User: Ribosome-binding factor A from a Marinimicrobia bacterium has a loop glutamate that both chains of this antibody Fv reach toward. How is the interface arranged around it?

Target: MKLKKSKENLRAQLPYKRTQRVGEQIQEILGEIALKYINLSPFGFVTFTSVDLSPDFHLAKVYFSVYQPKKEIQDIERELNRLTKAFKKYMGPELHIRTTPDLQFIFDESMVYHEKIEEVLNSITPRKKNDR

Starting design: VH: QVQLVQSGAEVKKPGASVKVSCKAFGYIFTGYAMHWVRQAPGQGLEWVGWILPGSGITRYAQKFQGRVTMTRDTSISTAYMELSRLRSDDTAVYYCARLPTSSRKSRSSWGQGTMVTVSS VL: DIQMTQSPSSVSASVGDRVTIACQASQYISNYLNWYQQRPGKAPQLLIYAASNLQSGVPSRFSGSGSGTDFTLTINSLQPEDFATYYCQQEYNYPRTFGGGTKLEIK

Computed backbone of the complex, before any changes:
């Protein structure tokens, strides 16, 4: 029994797996680029928290958070977005897809990252209780 | 369950400042961004900005940058929005709100609103 | 800034009718679109998040669809309590922006 139409319907029901997997690869690659090639320490401790890749793979929205920011968040976001071509240059050879997505950095307003960083810092140094 | 309770209505003259409070109940105050949104009489909704209560980090819409200050007191689970150099076109109901994020299936909750009237 | 354009600005309909409200973004916003209902004198309430997901407690007669730039809120079988103004809102970029609203009047 040939199920060509069923396979097309099944593929339409599962496109989120490909975009999610490639998005996770992009997140890891961008983290390595920030560690090795593009110094973000003037902004504070920048971490990429998630990547939302468009279904056509042309745009990756990269969420980021900053522990102890050294600039206003709006300024950090603007400056990161001025670096998109540089990030894309390093990212391209690491991805195994037809075209390298464009990047857009946006601040992640989630509180989960802040708590995780504080937990790590408290486990290394004496307890800190200041909320800034 | 989640409840946001705002301070009462304010009448101000042009050039003055106003500070609106928003007390949070029924959730971990430091776990979610607190947004501020305003609505002029008979008009639509306009995002003012947010504060992350845990860290105190803020973000403001550009048109309010330099005139708005958002703060919080985590000991009483209360957020504040202060708007300075008031103009007549700042007359609006100001809401505090938890807004959804696409990745979190988060609940949304809005304060009852605070009417701020700016008139001479 | 991402402009959100709603149409129509107002609509009159009868109980039991099906109503659709359109929202168009000035640029690509993926599915980062929320729909709110605001009854007269009340704060807005979330109906739909991520374009198509009903918020808990929202009747199934409400549905959302769309992706990219074009979005629709549909209300099947209108009820008297659906008299309100409806707003779309994007959360793709800052500032967060809302549509101009659609006032739904029940005949």

Model: That glutamate is E109. Target residues carry no prefix, while H: and L: mark the antibody's heavy and light chains, each numbered sequentially. All the structures and binding effects here are computed, and none is measured.

E109 forms a salt bridge with L:R96 and hydrogen bonds with H:H35 and L:Y94, while H:W50 lies against it. Nearby, H:W50 and H:L52 cover F107, and L:Y94 rests on I106. Further out, H:I57 meets P69 and I73, and H:R59 pairs with E77. The light chain adds hydrogen bonds to D52, K61 and Q104. Each step is compared with the template, meaning the best design so far.

User: What does H:S102->K do?

Model: Predicted affinity rises sharply, and this variant becomes the template. The serine in CDR-H3 has no lasting contact with the target. Lysine reaches far enough to hydrogen bond with S50 and lie against the ring of Y63, both on target strands. A long hydrocarbon stem with a polar tip seems to suit that pair, outweighing the loss of a backbone hydrogen bond from H:Y60 to Q74.

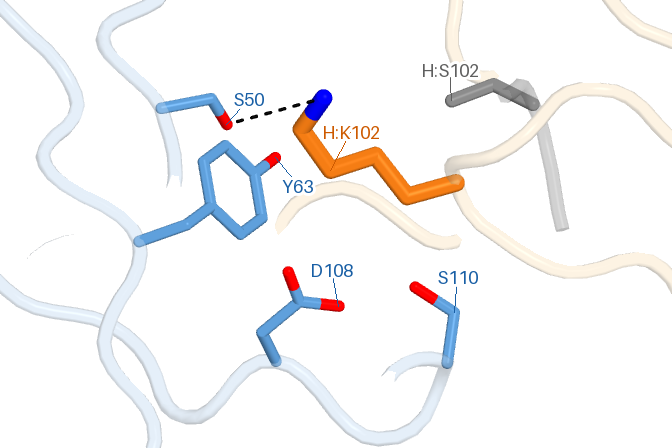
H:S102->K is shown with the old binder laid onto the new pose, the old side chain gray, the new one orange, and target residues S50, Y63, D108 and S110 blue. Here and below, any dashes link polar atoms that lie close in one sampled model; the discussion ignores those that don't recur across predictions.

User: How about H:S55->D, in CDR-H2?

Model: Computed binding is about the same, so the template stays. Neither serine nor aspartate settles against the target, which probably explains why the added charge matters so little. Elsewhere, L:Y28 loses touch with P55 at no evident cost.

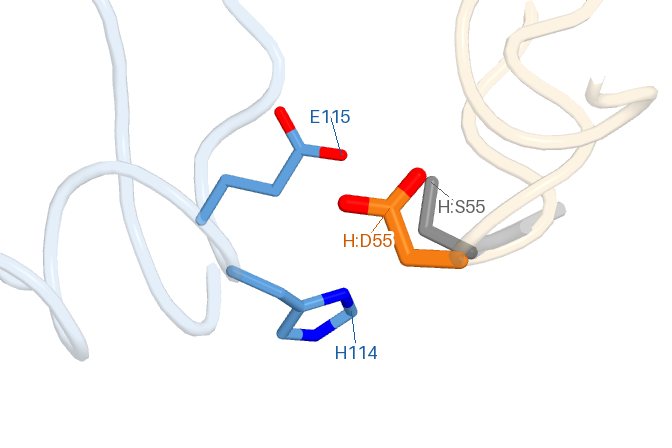
H:S55->D appears with target residues H114 and E115.

User: And H:L52->A, in the same loop?

Model: Computed binding goes down, and leucine is kept. Its branched side chain nestles against F107 and V112 in the template, whereas alanine holds on to neither. The likely cost is the hydrophobic surface that a lone methyl group leaves uncovered.

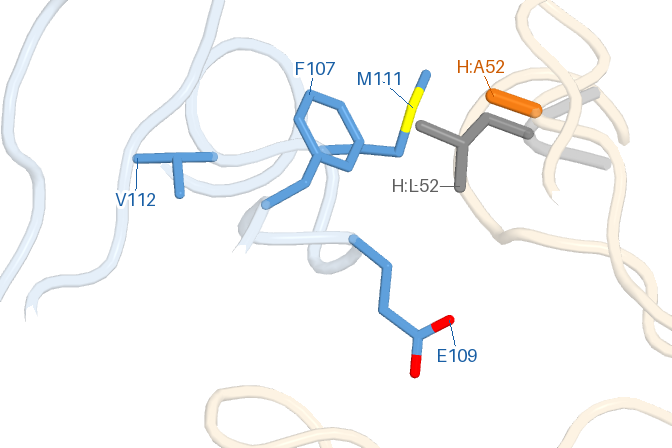
H:L52->A is drawn with target residues F107, E109, M111 and V112.

User: What happens with H:T101->Y?

Model: Predicted affinity rises, and H:Y101 joins H:K102 in the template. This CDR-H3 threonine only grazes S110. Tyrosine spreads along D108, E109 and S110 and hydrogen bonds to the backbone of F107. The pose shifts and H:I57 leaves P69, but a broad ring with a hydroxyl at its end appears to more than repay that loss.

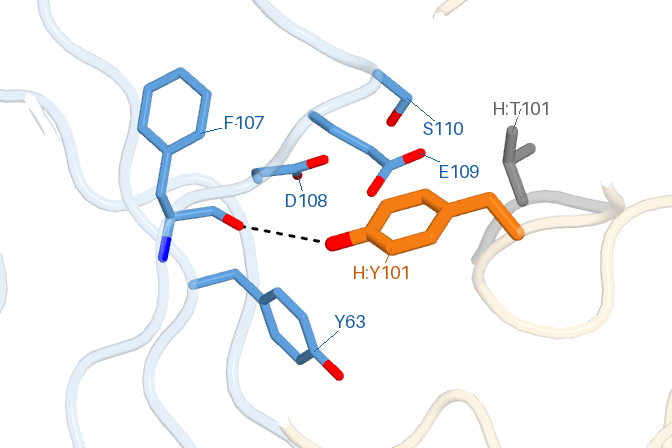
H:T101->Y is shown with target residues Y63 and F107 through S110, the old binder laid onto the new pose.

User: On the light chain, what about L:R96->S?

Model: Predicted affinity falls, so the mutation is dropped. The arginine in CDR-L3 forms the salt bridge with E109, and the short, neutral serine finds no stable partner. A carboxylate surrounded by antibody side chains plausibly needs a positive charge beside it to offset its lost contact with water.

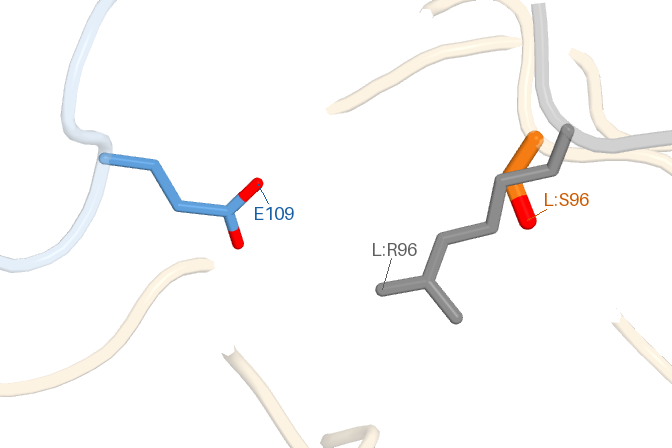
L:R96->S is drawn with target residue E109.

User: What does H:R107->K give?

Model: Computed binding holds roughly level, and the template keeps its arginine. That CDR-H3 residue has a salt bridge with D131, which lysine does not maintain. D131 lies almost at the end of the target chain, where a pairing may be too mobile and exposed to contribute much. A salt bridge in a model is not always a valuable one.

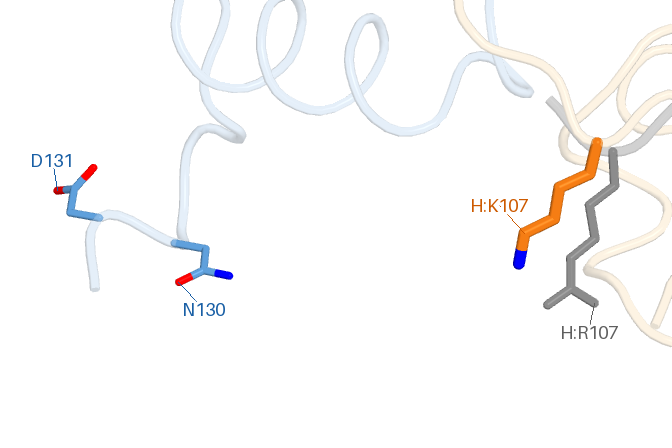
H:R107->K appears with target residues N130 and D131.

User: How does L:R96->Y compare with the template?

Model: Computed binding goes down, and L:R96 stays. Tyrosine lies against E109 and hydrogen bonds to it, but cannot form a salt bridge. The pose also shifts, so that H:Y101 loses its bond to the F107 backbone. H:K102 loses both its bond to S50 and a salt bridge it makes with D108 in the template. Together with the serine result, this suggests that arginine supplies a charge that neutral contact does not replace.

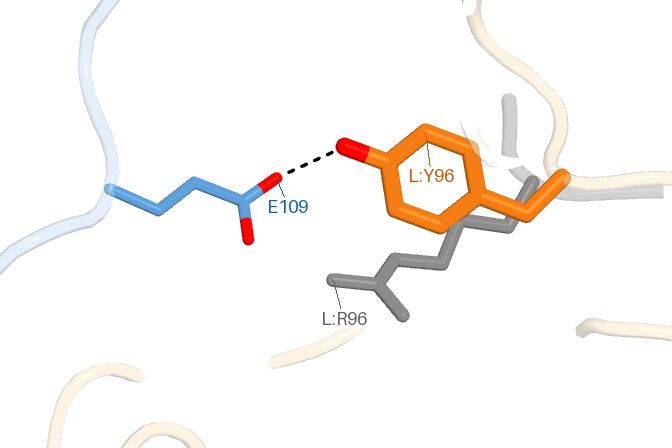
L:R96->Y is shown with target residue E109.

User: And L:N93->D, also in CDR-L3?

Model: With this mutation predicted affinity falls, leaving the template as it is. Asparagine hydrogen bonds to K61 and Q104, while aspartate keeps only the bond to Q104. One might expect an acid to pair with the K61 lysine, but no such bridge appears. The neutral amide, which can both donate and accept hydrogen bonds, seems the better match for these neighbours.

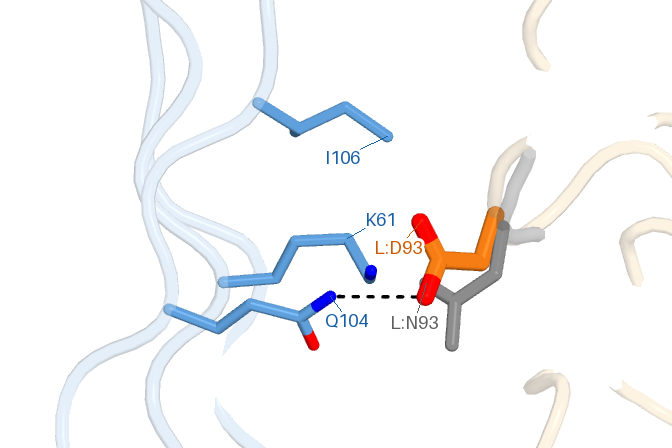
L:N93->D is drawn with target residues K61, Q104 and I106.

User: What comes of H:K102->Y?

Model: Computed binding goes down steeply, so lysine remains. Tyrosine preserves the hydrogen bond to S50 and the contact with Y63, but gives up the salt bridge with D108. Next door, H:Y101 trades its bond to the F107 backbone for one to D108. The missing charge and the disturbed neighbour probably both count, though this step cannot separate them.

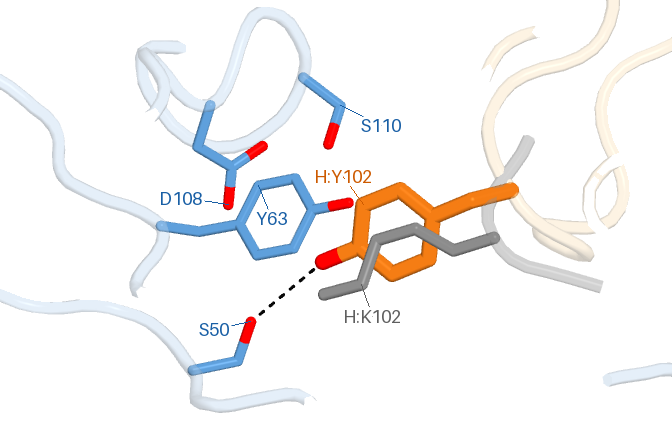
H:K102->Y appears with target residues S50, Y63, D108 and S110.

User: What about H:I28->E, in CDR-H1?

Model: Predicted affinity is essentially unchanged, and the mutation is not carried forward. Isoleucine only brushes I117 and N130, and glutamate makes no persistent contact. The position looks too peripheral for this change in chemistry to register.

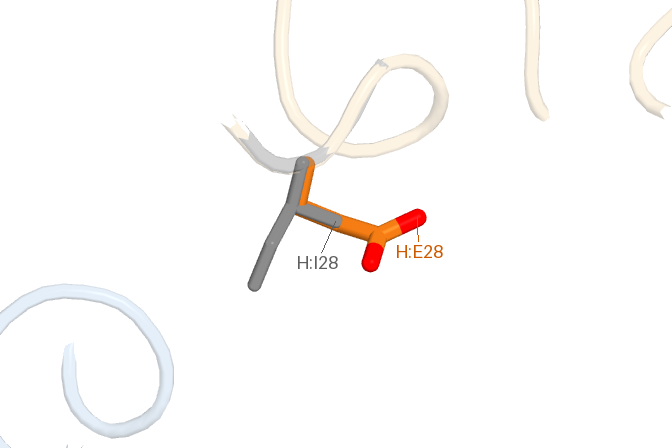
H:I28->E is shown with the old binder laid onto the new pose and no target residue near enough to draw.

User: Suppose H:S103->R and L:Y32->M are made together?

Model: Computed binding goes up, and both mutations enter the template. The pose shifts and D52 changes partners. It previously took a hydrogen bond from L:Y32 in CDR-L1, and now forms a salt bridge with H:R103 in CDR-H3, where serine had no regular contact. L:M32 only skims D52 and Y63, and L:Y28 comes away from S54 and P55. A charged partner for D52 is a plausible source of the gain, but neither mutation is tested alone, so the credit belongs to the pair.

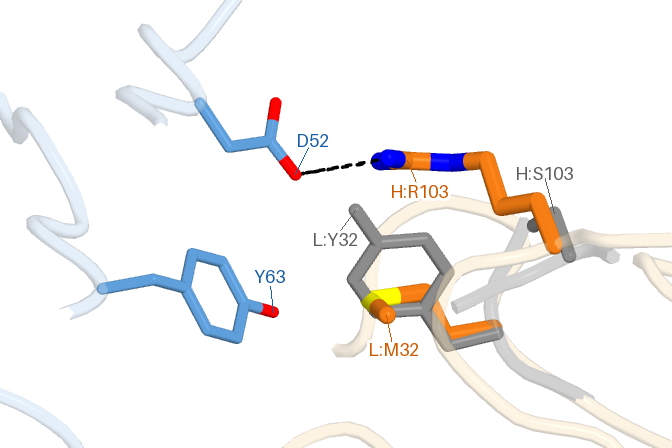
H:S103->R and L:Y32->M are drawn with target residues D52 and Y63.

User: And H:K102->R together with L:Y92->W?

Model: Predicted affinity falls, and neither is adopted. The direct contacts do little to explain it. Arginine still engages S50, Y63 and D108, though it no longer packs against the last. In CDR-L3, tryptophan keeps tyrosine's packing and backbone hydrogen bond with K61. Elsewhere, H:Y101 moves its hydrogen bond from the backbone of F107 to that of E109, and L:Y28 regains S54. The larger side chains may fit less comfortably, but either could be responsible.

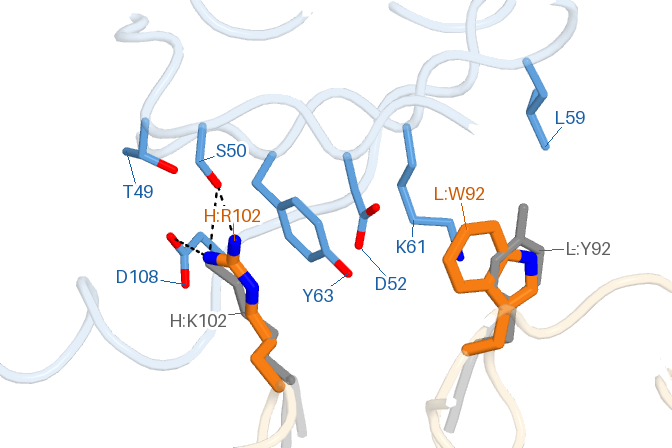
H:K102->R and L:Y92->W appear with target residues including S50, K61, Y63 and D108.

User: What is the result of H:R59->K with H:Y101->R?

Model: Computed binding goes down by a wide margin, and the template stands. There, H:R59 in CDR-H2 lies along Q74 and pairs with E77, while H:Y101 covers the loop around E109. The variant cannot be placed reliably on the target, so its contacts are unknown. Disturbing two separate patches at once could explain the drop, but the share of each mutation is unclear.

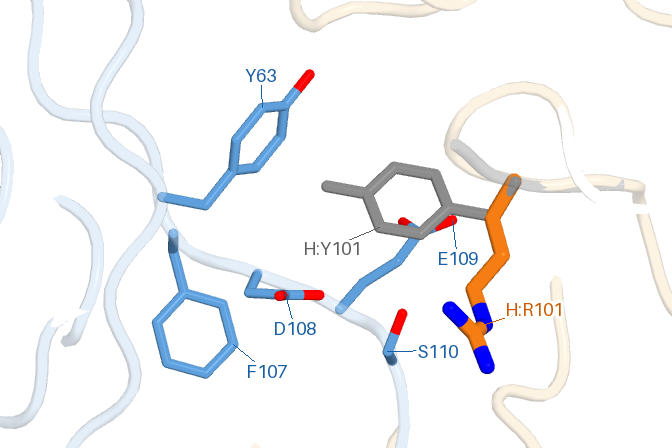
H:Y101->R is shown with target residues Y63 and F107 through S110, the variant laid onto the template's pose.

User: What does H:Y101->T do on its own?

Model: Predicted affinity falls a long way, so tyrosine is retained. Threonine touches E109 but lacks the ring's contacts with D108 and S110 and its bond to the F107 backbone. Its neighbours also change partners: H:K102 leaves S50 and its D108 bridge to pair with D52, while H:R103 leaves D52 for D108 and S110. This suggests that tyrosine both grips the target and helps align the charged residues beside it.

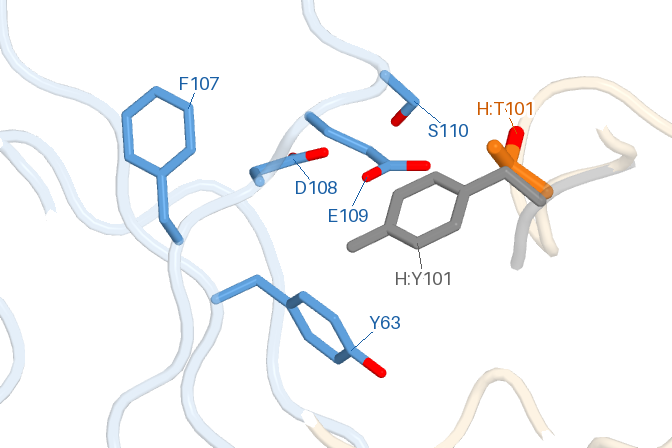
H:Y101->T is drawn with target residues Y63 and F107 through S110.

User: Which design ranks highest overall?

Model: It is the one carrying H:T101->Y, H:S102->K, H:S103->R and L:Y32->M. Its predicted affinity is far above that of the start, and its interface is modelled with confidence.

Final design: VH: QVQLVQSGAEVKKPGASVKVSCKAFGYIFTGYAMHWVRQAPGQGLEWVGWILPGSGITRYAQKFQGRVTMTRDTSISTAYMELSRLRSDDTAVYYCARLPYKRRKSRSSWGQGTMVTVSS VL: DIQMTQSPSSVSASVGDRVTIACQASQYISNMLNWYQQRPGKAPQLLIYAASNLQSGVPSRFSGSGSGTDFTLTINSLQPEDFATYYCQQEYNYPRTFGGGTKLEIK

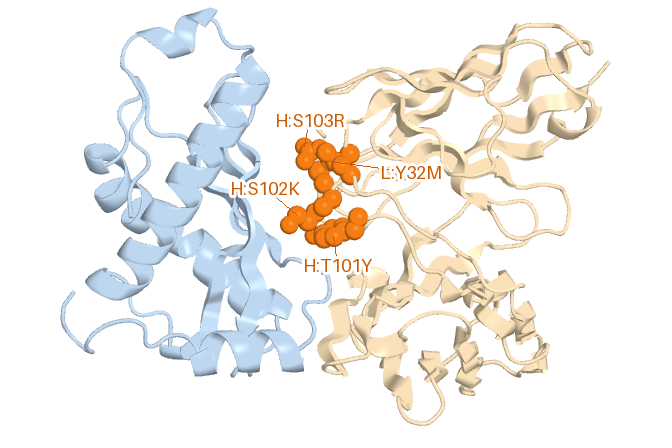
The whole final complex is shown with the target pale blue, the binder pale orange and the side chains that differ from the start as orange spheres.

User: So what does this target want from a binder?

Model: The predictions favor positive side chains placed against its acidic residues: L:R96 at E109, H:K102 at D108 and H:R103 at D52, the last supported only in combination with L:M32. They also favor close cover of the F107 to S110 stretch, with tyrosine at H:101 and a hydrophobic side chain such as leucine at H:52, plus a neutral amide at L:93 for K61 and Q104. H:H35, H:W50 and L:Y94 complete the modelled pocket for E109, and H:I57, H:R59, H:R104 and L:Y92 extend the interface, although none of these is varied alone.

The changes to avoid, by the same predictions, are removing the charge at L:96 or H:102, shrinking H:L52 or H:Y101, and putting an acid at L:93. The paired mutations H:K102->R with L:Y92->W, and H:R59->K with H:Y101->R, are also disfavored. H:28, H:55 and H:107 tolerate the substitutions tried, with little effect on computed binding.